What does a binder need in order to hold a surface that is greasy in one patch and charged in the next? The target, a polyketide cyclase/dehydrase from Actinomycetota, poses that problem. Its site mixes aromatic and aliphatic side chains with lysines, an arginine and a glutamate, and its loops expose backbone groups that can hydrogen-bond. An 80-residue minibinder must bury the greasy parts without stranding the polar ones. Every structure and every effect described here comes from calculation; nothing was tested at the bench.

Target sequence: MTERIEVQRTIAAAAPDVFAVLCDPQGHVAIDSSGMLQSAEGDPVGGVGDQFVVHMDREALNDFPEFGKYDVTVDITEFERDRLIAWTVLGKIQPPIGHVYGYRLEPTEDGSATVVTSFYDWSNIDPKWREAGIFPILSEGALRATLGILDRTVRRGYPRG

Starting design: MSRRERILRRLREAVREMSDEEMERLYEFFESVFTDPEDARRALEGIIDRFERGEMSAEALAELIDKRKFLRAVVALDSI

Predicted starting complex, target first:
């Protein structure tokens, strides 16, 4: 039984250009399809164990405004330059959930485009959260939306702060 | 009366279908999943405030505090 969702898109950009957006904390804000990510702080990601902070606002979802504004820390758990980046999120919730978001990049033969896989993996979540029976918390549609924004963002640029 | 007891009293007045034992277990579980338990108390108080101001129905409140729906919303706090 696979507790993982993947979606793919071929983006007409070289793998290093796509990957640079994903290493930039502000890049994650730029591609966010949920509206929760408002701004971010930190250096570009360079490897496993690197972290950056994202300033979130729950009011954007219009479901539980009482949760308000808060910060989360993105903790990089997998990294291969221009090929793979994955992370878990640390913040308001304990024990840490342990769900993993990420991107795998595979350049086309001539390198002019990149097959990008966006994934969400809850196979190793904390037992407390597994007992709740609420996973996955994202849909393929949500991953596809963010991936589509990534495509546009790579091609058109974004505010870097 | 403690803040916990006040929150539970207000919830019991609003959601009559849940037993006292079920509500206490729900409260304790909600409080336990936040790094800062104060955040859980504030969220519950804010939801109850909206109900008491007439800004949501008893049915909507019951739905928001349904364990599965509440926990999905809470887990989304630590999502990117």
């Amino acid at each position: 039984m696979t507790e993982r969702i993947e979606v793919q898109r071929t983006i007409a950009a070289a793998a290093p250009d796509v990957f640079a957006v994903l290493c930039d904390p502000q890049g994650h804000v730029a591609i966010d399809s949920s509206g929760m990510l408002q701004s971010a702080e930190g250096d570009p990601v360079g490897g496993v164990g690197d972290q950056f902070v994202v300033h979130m606002d729950r009011e954007a979802l219009n479901d539980f405004p009482e949760f308000g504004k808060y910060d989360v820390t993105v903790d990089i758990t997998e990294f291969e330059r221009d090929r793979l980046i994955a992370w878990t999120v640390l913040g308001k919730i304990q024990p840490p959930i342990g769900h993993v978001y990420g991107y795998r990049l595979e350049p086309t033969e001539d390198g002019s485009a990149t097959v990008v896989t966006s994934f969400y993996d809850w196979s190793n979540i904390d037992p407390k959260w597994r007992e709740a029976g609420i996973f996955p918390i994202l849909s393929e549609g949500a991953l596809r939306a963010t991936l589509g924004i990534l495509d546009r963002t790579v091609r058109r640029g974004y505010p870097r702060g | 009366m403690s803040r916990r007891e006040r929150i539970l009293r207000r919830l019991r007045e609003a959601v009559r279908e849940m037993s006292d034992e079920e509500m206490e277990r729900l409260y304790e579980f909600f409080e336990s999943v936040f790094t800062d338990p104060e955040d859980a108390r504030r969220a519950l108080e804010g939801i109850i405030d909206r109900f008491e101001r007439g800004e949501m129905s008893a049915e909507a409140l019951a739905e928001l505090i349904d364990k599965r729906k509440f926990l999905r919303a809470v887990v989304a706090l630590d999502s990117i």

On the target, Phe64, Phe67 and Ile134 are greasy landmarks, Lys92 and Lys128 are positive, and Glu66 is negative. The starting design is the first working design, and a variant replaces it only if predicted to be better.

## Arg50 and Asp78

What happens when R50K/D78K alters two charged binder residues? Arg50, in helix 3, forms a salt bridge with target Glu66. Asp78, in the C-terminal loop, hydrogen-bonds through its side chain to the backbone of Gly91, Lys92 and Ile93, and through its own backbone to His99.

The predicted effect is strongly negative, so the working design stays. Lys50 hardly reaches Glu66, and Lys78 has only slight contact with Tyr101. Charge is a likely factor: position 78 loses its negative group near Lys92, while the binder's Arg42 also moves close to that lysine.

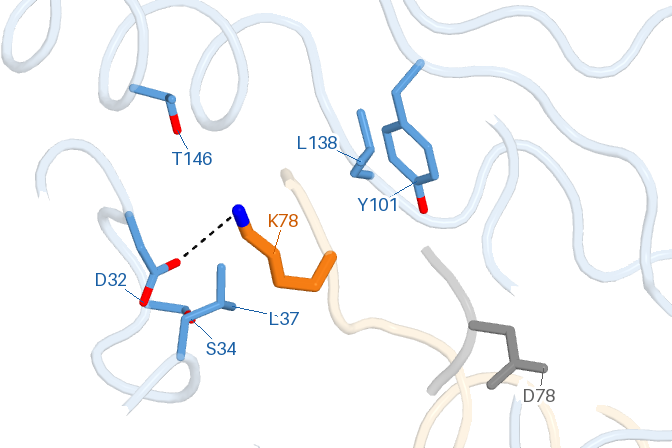
D78K, with the old side chain in gray, the new one in orange and target residues including Leu37, Tyr101 and Leu138 in blue; the old binder is laid onto the new pose. Only one of the repeated predictions is pictured each time, with dashes for its possible hydrogen bonds; the text follows the consensus of the predictions, so the two can differ.

## Met18 and Ser79

Does M18L/S79G matter? Met18 sits in a loop with no steady target contact, while Ser79, in the C-terminal loop, hydrogen-bonds to target Tyr101.

Hardly: the variant is predicted to be about equal to the working design, which is kept. Leu18 still touches nothing steadily, and Gly79 only grazes Tyr101 and its neighbors. Glycine has no side chain to keep the hydrogen bond, so that bond probably contributes little here.

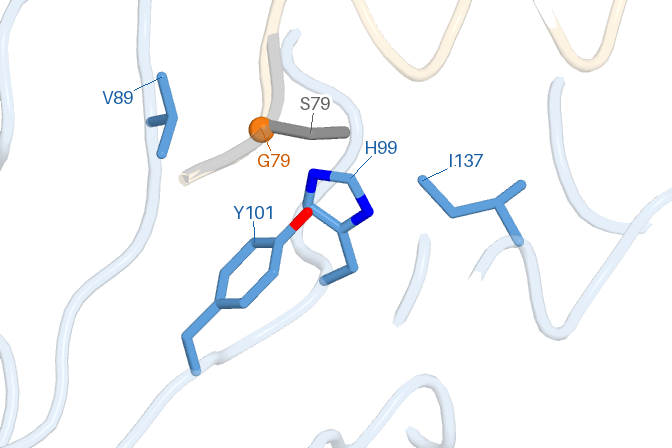
S79G beside target residues Val89, His99, Tyr101 and Ile137.

## Arg68 and Ile80

Can R68I/I80V make the binder's edge fit better? Arg68, in helix 5, hydrogen-bonds through its side chain to the backbone of Gly133. Ile80, at the C-terminus, packs against Leu37, Val54, Val72, Val74 and Val89.

This pair is expected to hurt, and it is not carried forward. Ile68 makes only light contact with Ala132 and Ile134. Val80 keeps Val74 and Val89 and gains a backbone hydrogen bond to Trp87, but loses the other packing. Valine's smaller size may leave this greasy pocket less well filled.

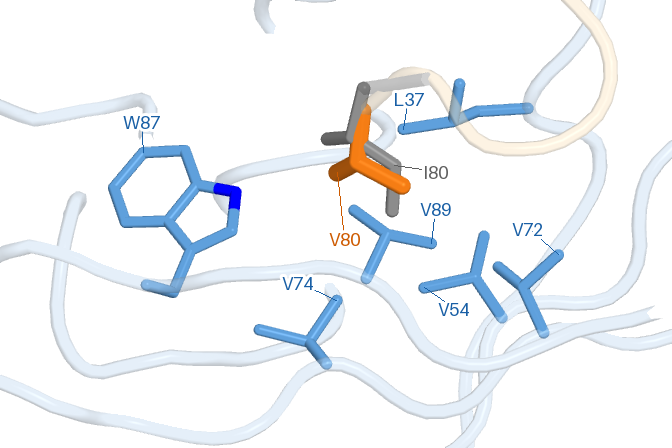
I80V among target residues Leu37, Val54, Val72, Val74, Trp87 and Val89.

## Phe34 and Ile47

How does the site take F34Q/I47Y, which puts polar groups where there were none? Phe34, in a loop, packs on Phe67 and makes a backbone hydrogen bond to Gln94. Ile47, in helix 3, packs on Phe64 and Glu66.

Badly, by prediction: the effect is strongly negative and the working design is unchanged. The modelled complex is too uncertain to read new contacts from. Glutamine's polarity probably suits the neighborhood of Phe67 poorly, though the two substitutions can't be separated.

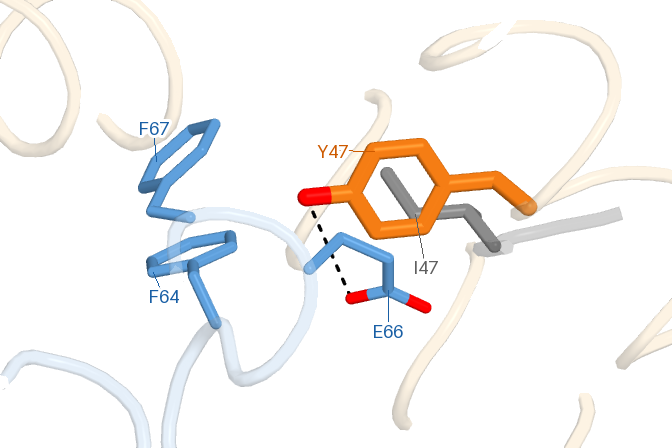
I47Y near target residues Phe64, Glu66 and Phe67.

## Phe29 and Phe70

Are two phenylalanines replaceable by smaller greasy residues, as in F29V/F70L? Phe29, in helix 2, packs on Lys128, and Phe70, in helix 5, packs on Phe64 and Phe67.

The variant is expected to hurt greatly, and both phenylalanines remain. No trustworthy placement of the binder emerges, so the new contacts are unknown. Lost aromatic bulk is a plausible cause, but which position matters more is open.

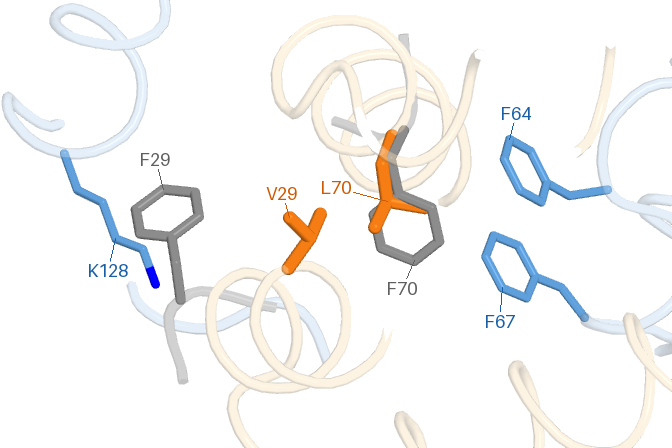
F70L and F29V with target residues Phe64, Phe67 and Lys128.

## Arg72 and Ile80

What if the substitutions are conservative, as in R72K/I80L? Arg72, in helix 5, packs on Ile134 and hydrogen-bonds through its side chain to the backbone of Ile134 and Pro136. Ile80 fills the same greasy pocket as before.

The predicted effect is close to neutral, and the working design stands. Lys72 keeps its packing on Ile134 but loses the hydrogen bonds. Leu80 still packs on Leu37, Val54 and Val74, adds Met56 and Trp87, and makes a backbone hydrogen bond to Tyr101. Leucine matches isoleucine in size, which may be why the pocket tolerates it.

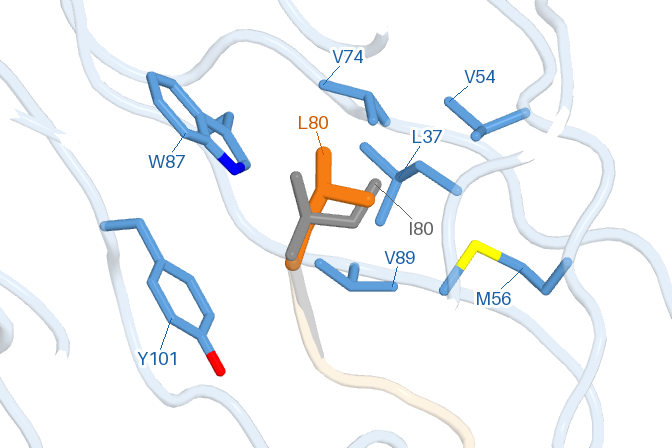
I80L among target residues Leu37, Val54, Met56, Val74, Trp87, Val89 and Tyr101.

## Ser32 and Leu77

Could S32P/L77F stiffen one helix and add an aromatic ring to another? Ser32, in helix 2, makes a backbone hydrogen bond to Gln94 and a side-chain one to Lys128. Leu77, in helix 5, packs on Arg58, Phe67 and Tyr70, with a backbone hydrogen bond to Tyr70.

A large negative effect is predicted, and neither substitution is kept. The computed pose is unreliable, leaving the new contacts unreadable. Proline has no hydroxyl with which to replace serine's bond to Lys128, one probable cost; the share due to Phe77 is unknown.

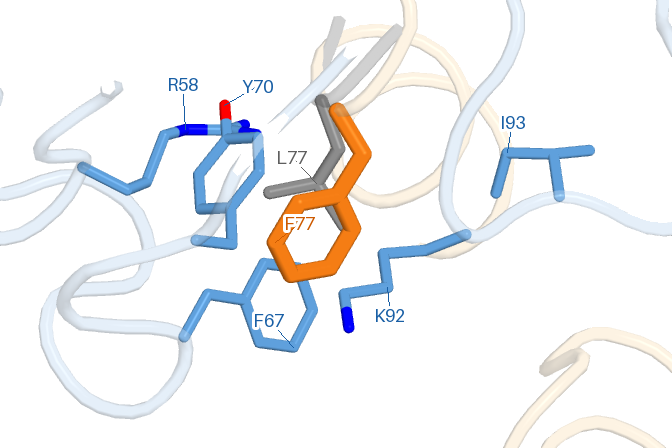
L77F near target residues Arg58, Phe67, Tyr70, Lys92 and Ile93.

## Val75 and Leu77

What does V75A/L77M do, trimming one side chain and making another more flexible? Val75, in helix 5, packs on Ile97, Trp129, Ile134, Phe135 and Ile137. Leu77 has the contacts just described.

The predicted effect is positive, and this variant becomes the working design. Ala75 retains only Ile137, while Met77 keeps Phe67, Tyr70 and its backbone bond. Ile80 gains Met56 and Trp87, but Asp78 loses its bonds to the backbone of Gly91 and Lys92. The contacts don't account for the gain; an easier fit around the smaller alanine is one possibility.

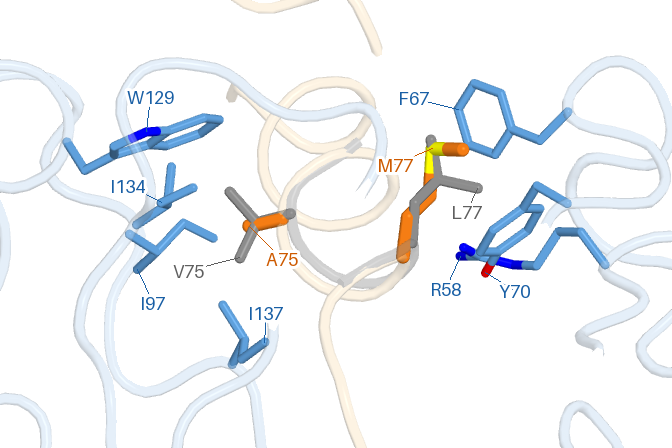
L77M and V75A with target residues including Phe67, Tyr70, Trp129 and Ile137.

## Phe34 and Ala43

Does F34N/A43M trade well, giving up one greasy side chain and enlarging another? Phe34 now contributes its backbone hydrogen bond to Gln94, and Ala43, in helix 3, packs on Phe67.

It is expected to hurt, so the working design holds. Asn34 keeps the backbone bond, and Met43 touches Glu66 as well as Phe67. Yet Ser32 loses its backbone bond to Gln94, and Arg72 its bond to the backbone of Pro136. Asparagine's polarity may again be a poor match for this spot.

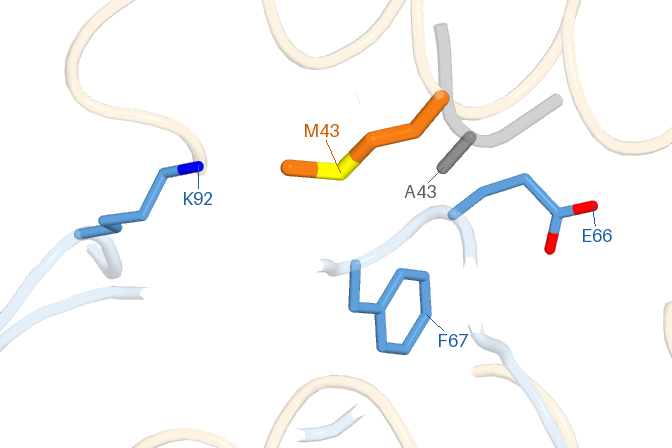
A43M near target residues Glu66, Phe67 and Lys92.

## Ser32 and Phe70

Will S32H/F70Y serve, with a ring at one position and a hydroxyl added at the other? Ser32 bonds to Gln94 and Lys128 as before, and Phe70 packs on Phe67.

The prediction is strongly negative, and the working design does not change. The model commits to no dependable arrangement, so there are no contacts to compare. Tyrosine keeps the ring but adds a polar group beside Phe67, a possible penalty that can't be separated from histidine's.

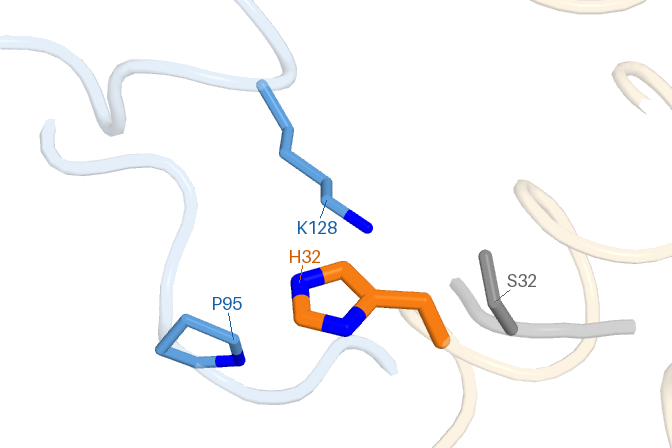
S32H near target residues Pro95 and Lys128.

## Thr35 and Arg68

What does T35I/R68K change at two partly polar contacts? Thr35, in a loop, shares a backbone-backbone hydrogen bond with Lys92, adds a side-chain bond to that residue's backbone, and packs on Lys92 and Gln94. Arg68 now only skims Ala132 and Ile134.

The variant is expected to help and becomes the working design. Ile35 gives up the side-chain bond but keeps the backbone pairing and adds packing on Ile93. Lys68 settles against Ile134. Greasy contact between Ile35 and Ile93 is a likely contributor, though the pair was tested only together.

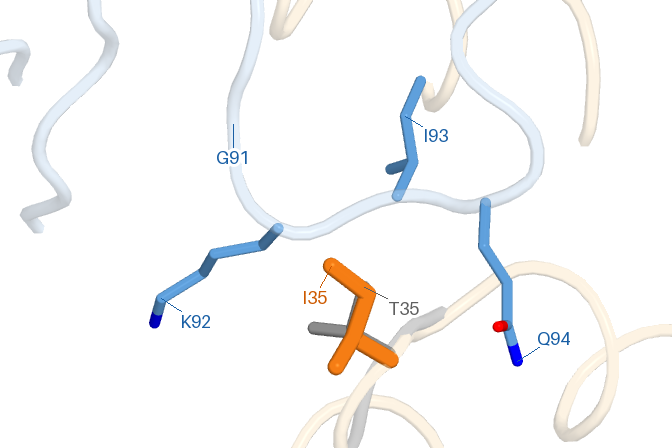
T35I along target residues Gly91, Lys92, Ile93 and Gln94.

## Ala76 and Asp78

Do larger side chains gain ground in A76Q/D78Y? Ala76, in helix 5, lies lightly near Met36, Arg58, Tyr70 and Ile137. Asp78 now packs on Val89 and Ile93 and keeps its backbone bond to His99.

On contacts alone, yes, yet the predicted effect is strongly negative and the variant is dropped. Gln76 bonds to the backbone of Ile137, and Tyr78 packs widely, from Val72 to Ile97, with side-chain bonds to the backbone of Lys92 and Ile93. Ser32 loses its backbone bond to Gln94. The contacts don't explain so large a loss; crowding by the added bulk is only a guess.

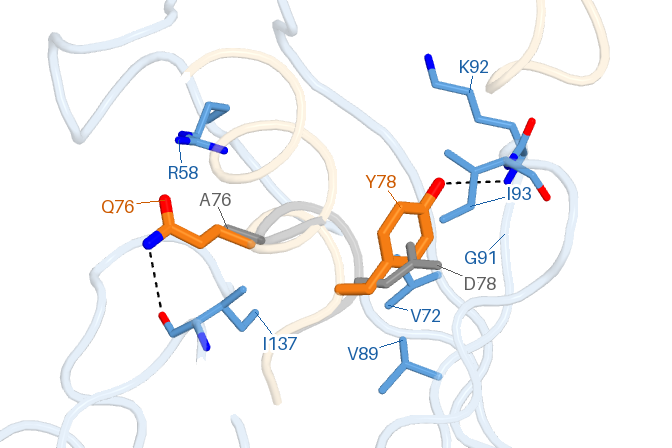
D78Y and A76Q near target residues Arg58, Val72, Val89, Lys92, Ile93 and Ile137.

## Val33 and Phe34

How much do two neighboring greasy side chains matter, as tested by V33A/F34A? Val33, in helix 2, pairs backbone to backbone with Gln94 and packs on Trp129. Phe34 packs on Ile93 and makes its backbone bond to Gln94.

A great deal, according to the prediction: the effect is strongly negative, and both residues stay. Neither alanine holds a steady target contact, and nearby Phe29 and Ser32 lose their contacts with Lys128. Alanine is probably too small to anchor this stretch.

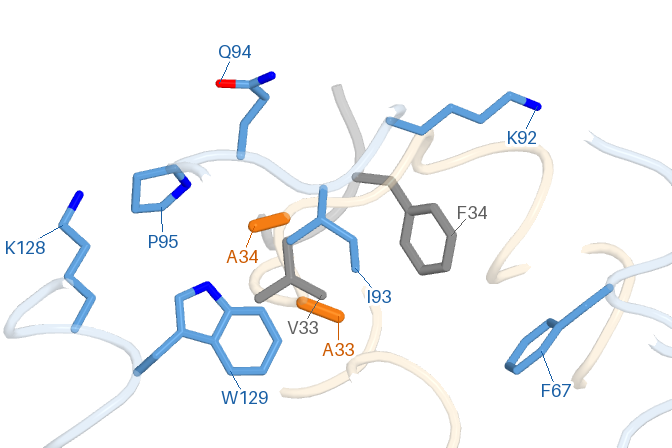
F34A and V33A near target residues Phe67, Ile93, Gln94, Lys128 and Trp129.

## Arg50 and Leu64

Can R50H/L64V preserve the contacts with Glu66 and Phe64? Arg50 holds its salt bridge to Glu66, and Leu64, in helix 4, packs on Phe64.

In kind, nearly, but the variant is still expected to hurt and is not adopted. His50 makes a hydrogen bond to Glu66 in place of the salt bridge, and Val64 still packs on Phe64. Histidine is usually less positively charged than arginine, which may weaken the pairing.

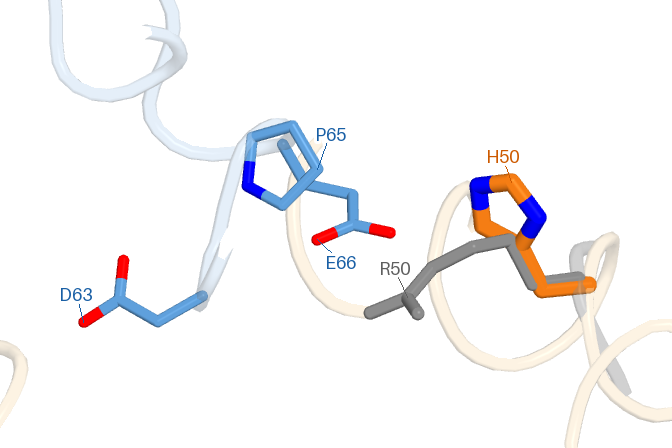
R50H near target residues Asp63, Pro65 and Glu66.

## Phe34 and Leu64

Do two tyrosines suit this surface in F34Y/L64Y? Phe34 packs on Ile93 and bonds through its backbone to Gln94; Leu64 packs on Phe64.

The predicted effect is strongly negative, leaving the working design in place. Tyr34 keeps the backbone bond but not the packing on Ile93. Tyr64 gains hydrogen bonds to Glu66 and to the backbone of Asp63. Elsewhere, Ser32 loses its backbone bond to Gln94, and Ile35 its packing on Ile93. Tyrosine's added polarity at position 34 may be part of the cost.

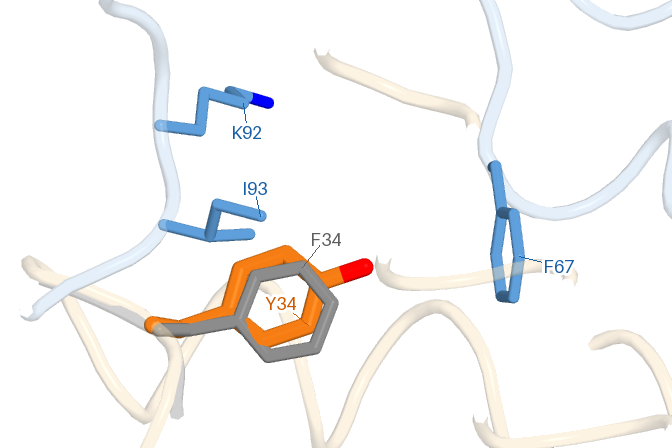
F34Y near target residues Phe67, Lys92 and Ile93.

## Ala76 and Met77

Is a new charge pair worth having in A76L/M77D? Ala76 has only light contacts, while Met77 packs on Phe67 and Tyr70 and makes a backbone bond to Tyr70.

Not by this prediction: the variant is expected to hurt, and the working design remains. Asp77 does form a salt bridge with Arg58, and Leu76 packs on Arg58 and Leu61. But Asp39 loses its salt bridge with Lys92, and Phe29 and Ser32 lose Lys128. A charged group beside Phe67 may also be unfavorable.

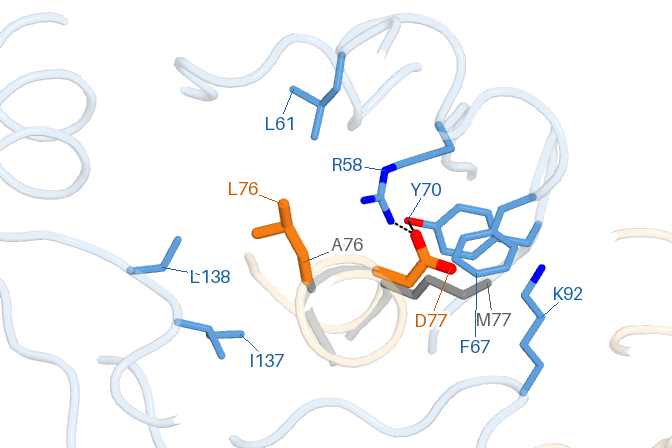
M77D and A76L near target residues Arg58, Leu61, Phe67, Tyr70 and Ile137.

## Lys68 and Leu71

What do two aromatic rings bring in K68F/L71F? Lys68 and Leu71, both in helix 5, pack on Ile134.

Little net change is predicted, and the substitutions are not carried forward. Both phenylalanines still pack on Ile134. Phe29 gains Trp129 and Ala132, while Phe70 and Ala73 lose Phe67 and Val74 loses Ile93. These gains and losses may simply offset one another.

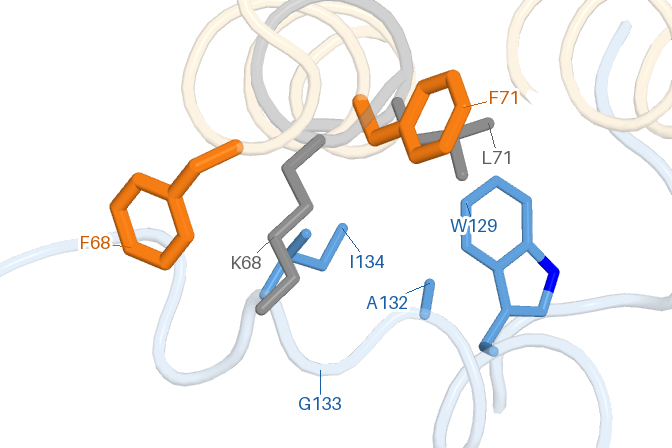
L71F and K68F near target residues Trp129, Ala132, Gly133 and Ile134.

## The overall best

Which design comes out ahead? It is the working design carrying V75A/L77M and T35I/R68K, predicted to be far better than the start.

Final design: MSRRERILRRLREAVREMSDEEMERLYEFFESVFIDPEDARRALEGIIDRFERGEMSAEALAELIDKKKFLRAVAAMDSI

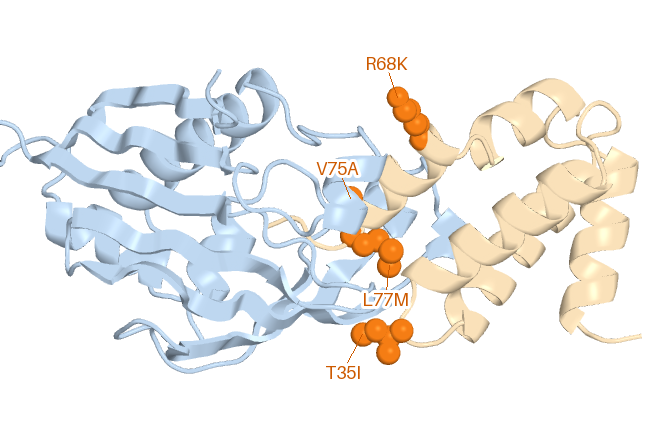
The whole final complex, with the target in pale blue, the binder in pale orange, and the changed side chains at positions 35, 68, 75 and 77 as orange spheres.

## What this target wants

What should a binder bring to this site? Every variant paired two substitutions, so these lessons are tendencies in the predictions, not proven single effects.

The predictions favor a greasy core facing Phe64, Phe67 and Ile93. Phenylalanine looks best at positions 34 and 70: every replacement tried there came in a losing pair, including tyrosine. Phe29 and Val33 also appear worth keeping. Position 77 favors a flexible, greasy methionine over aspartate, and position 35 accepts isoleucine beside Ile93. Position 80 wants a side chain the size of isoleucine or leucine.

Charge needs matching. Arg50 suits Glu66 better than lysine or histidine seem to, and Asp39 pairs with Lys92. Aspartate is favored at position 78, while Ser32 offers a small polar partner to Lys128 and Gln94.

Where is there freedom? Positions 72 and 79 tolerate the changes tried, and position 68 accepts lysine or phenylalanine, both packing on Ile134. What is best avoided is polarity at position 34, bulk at position 76, and trust in contact gains alone: several variants gain contacts and are still predicted to bind less well.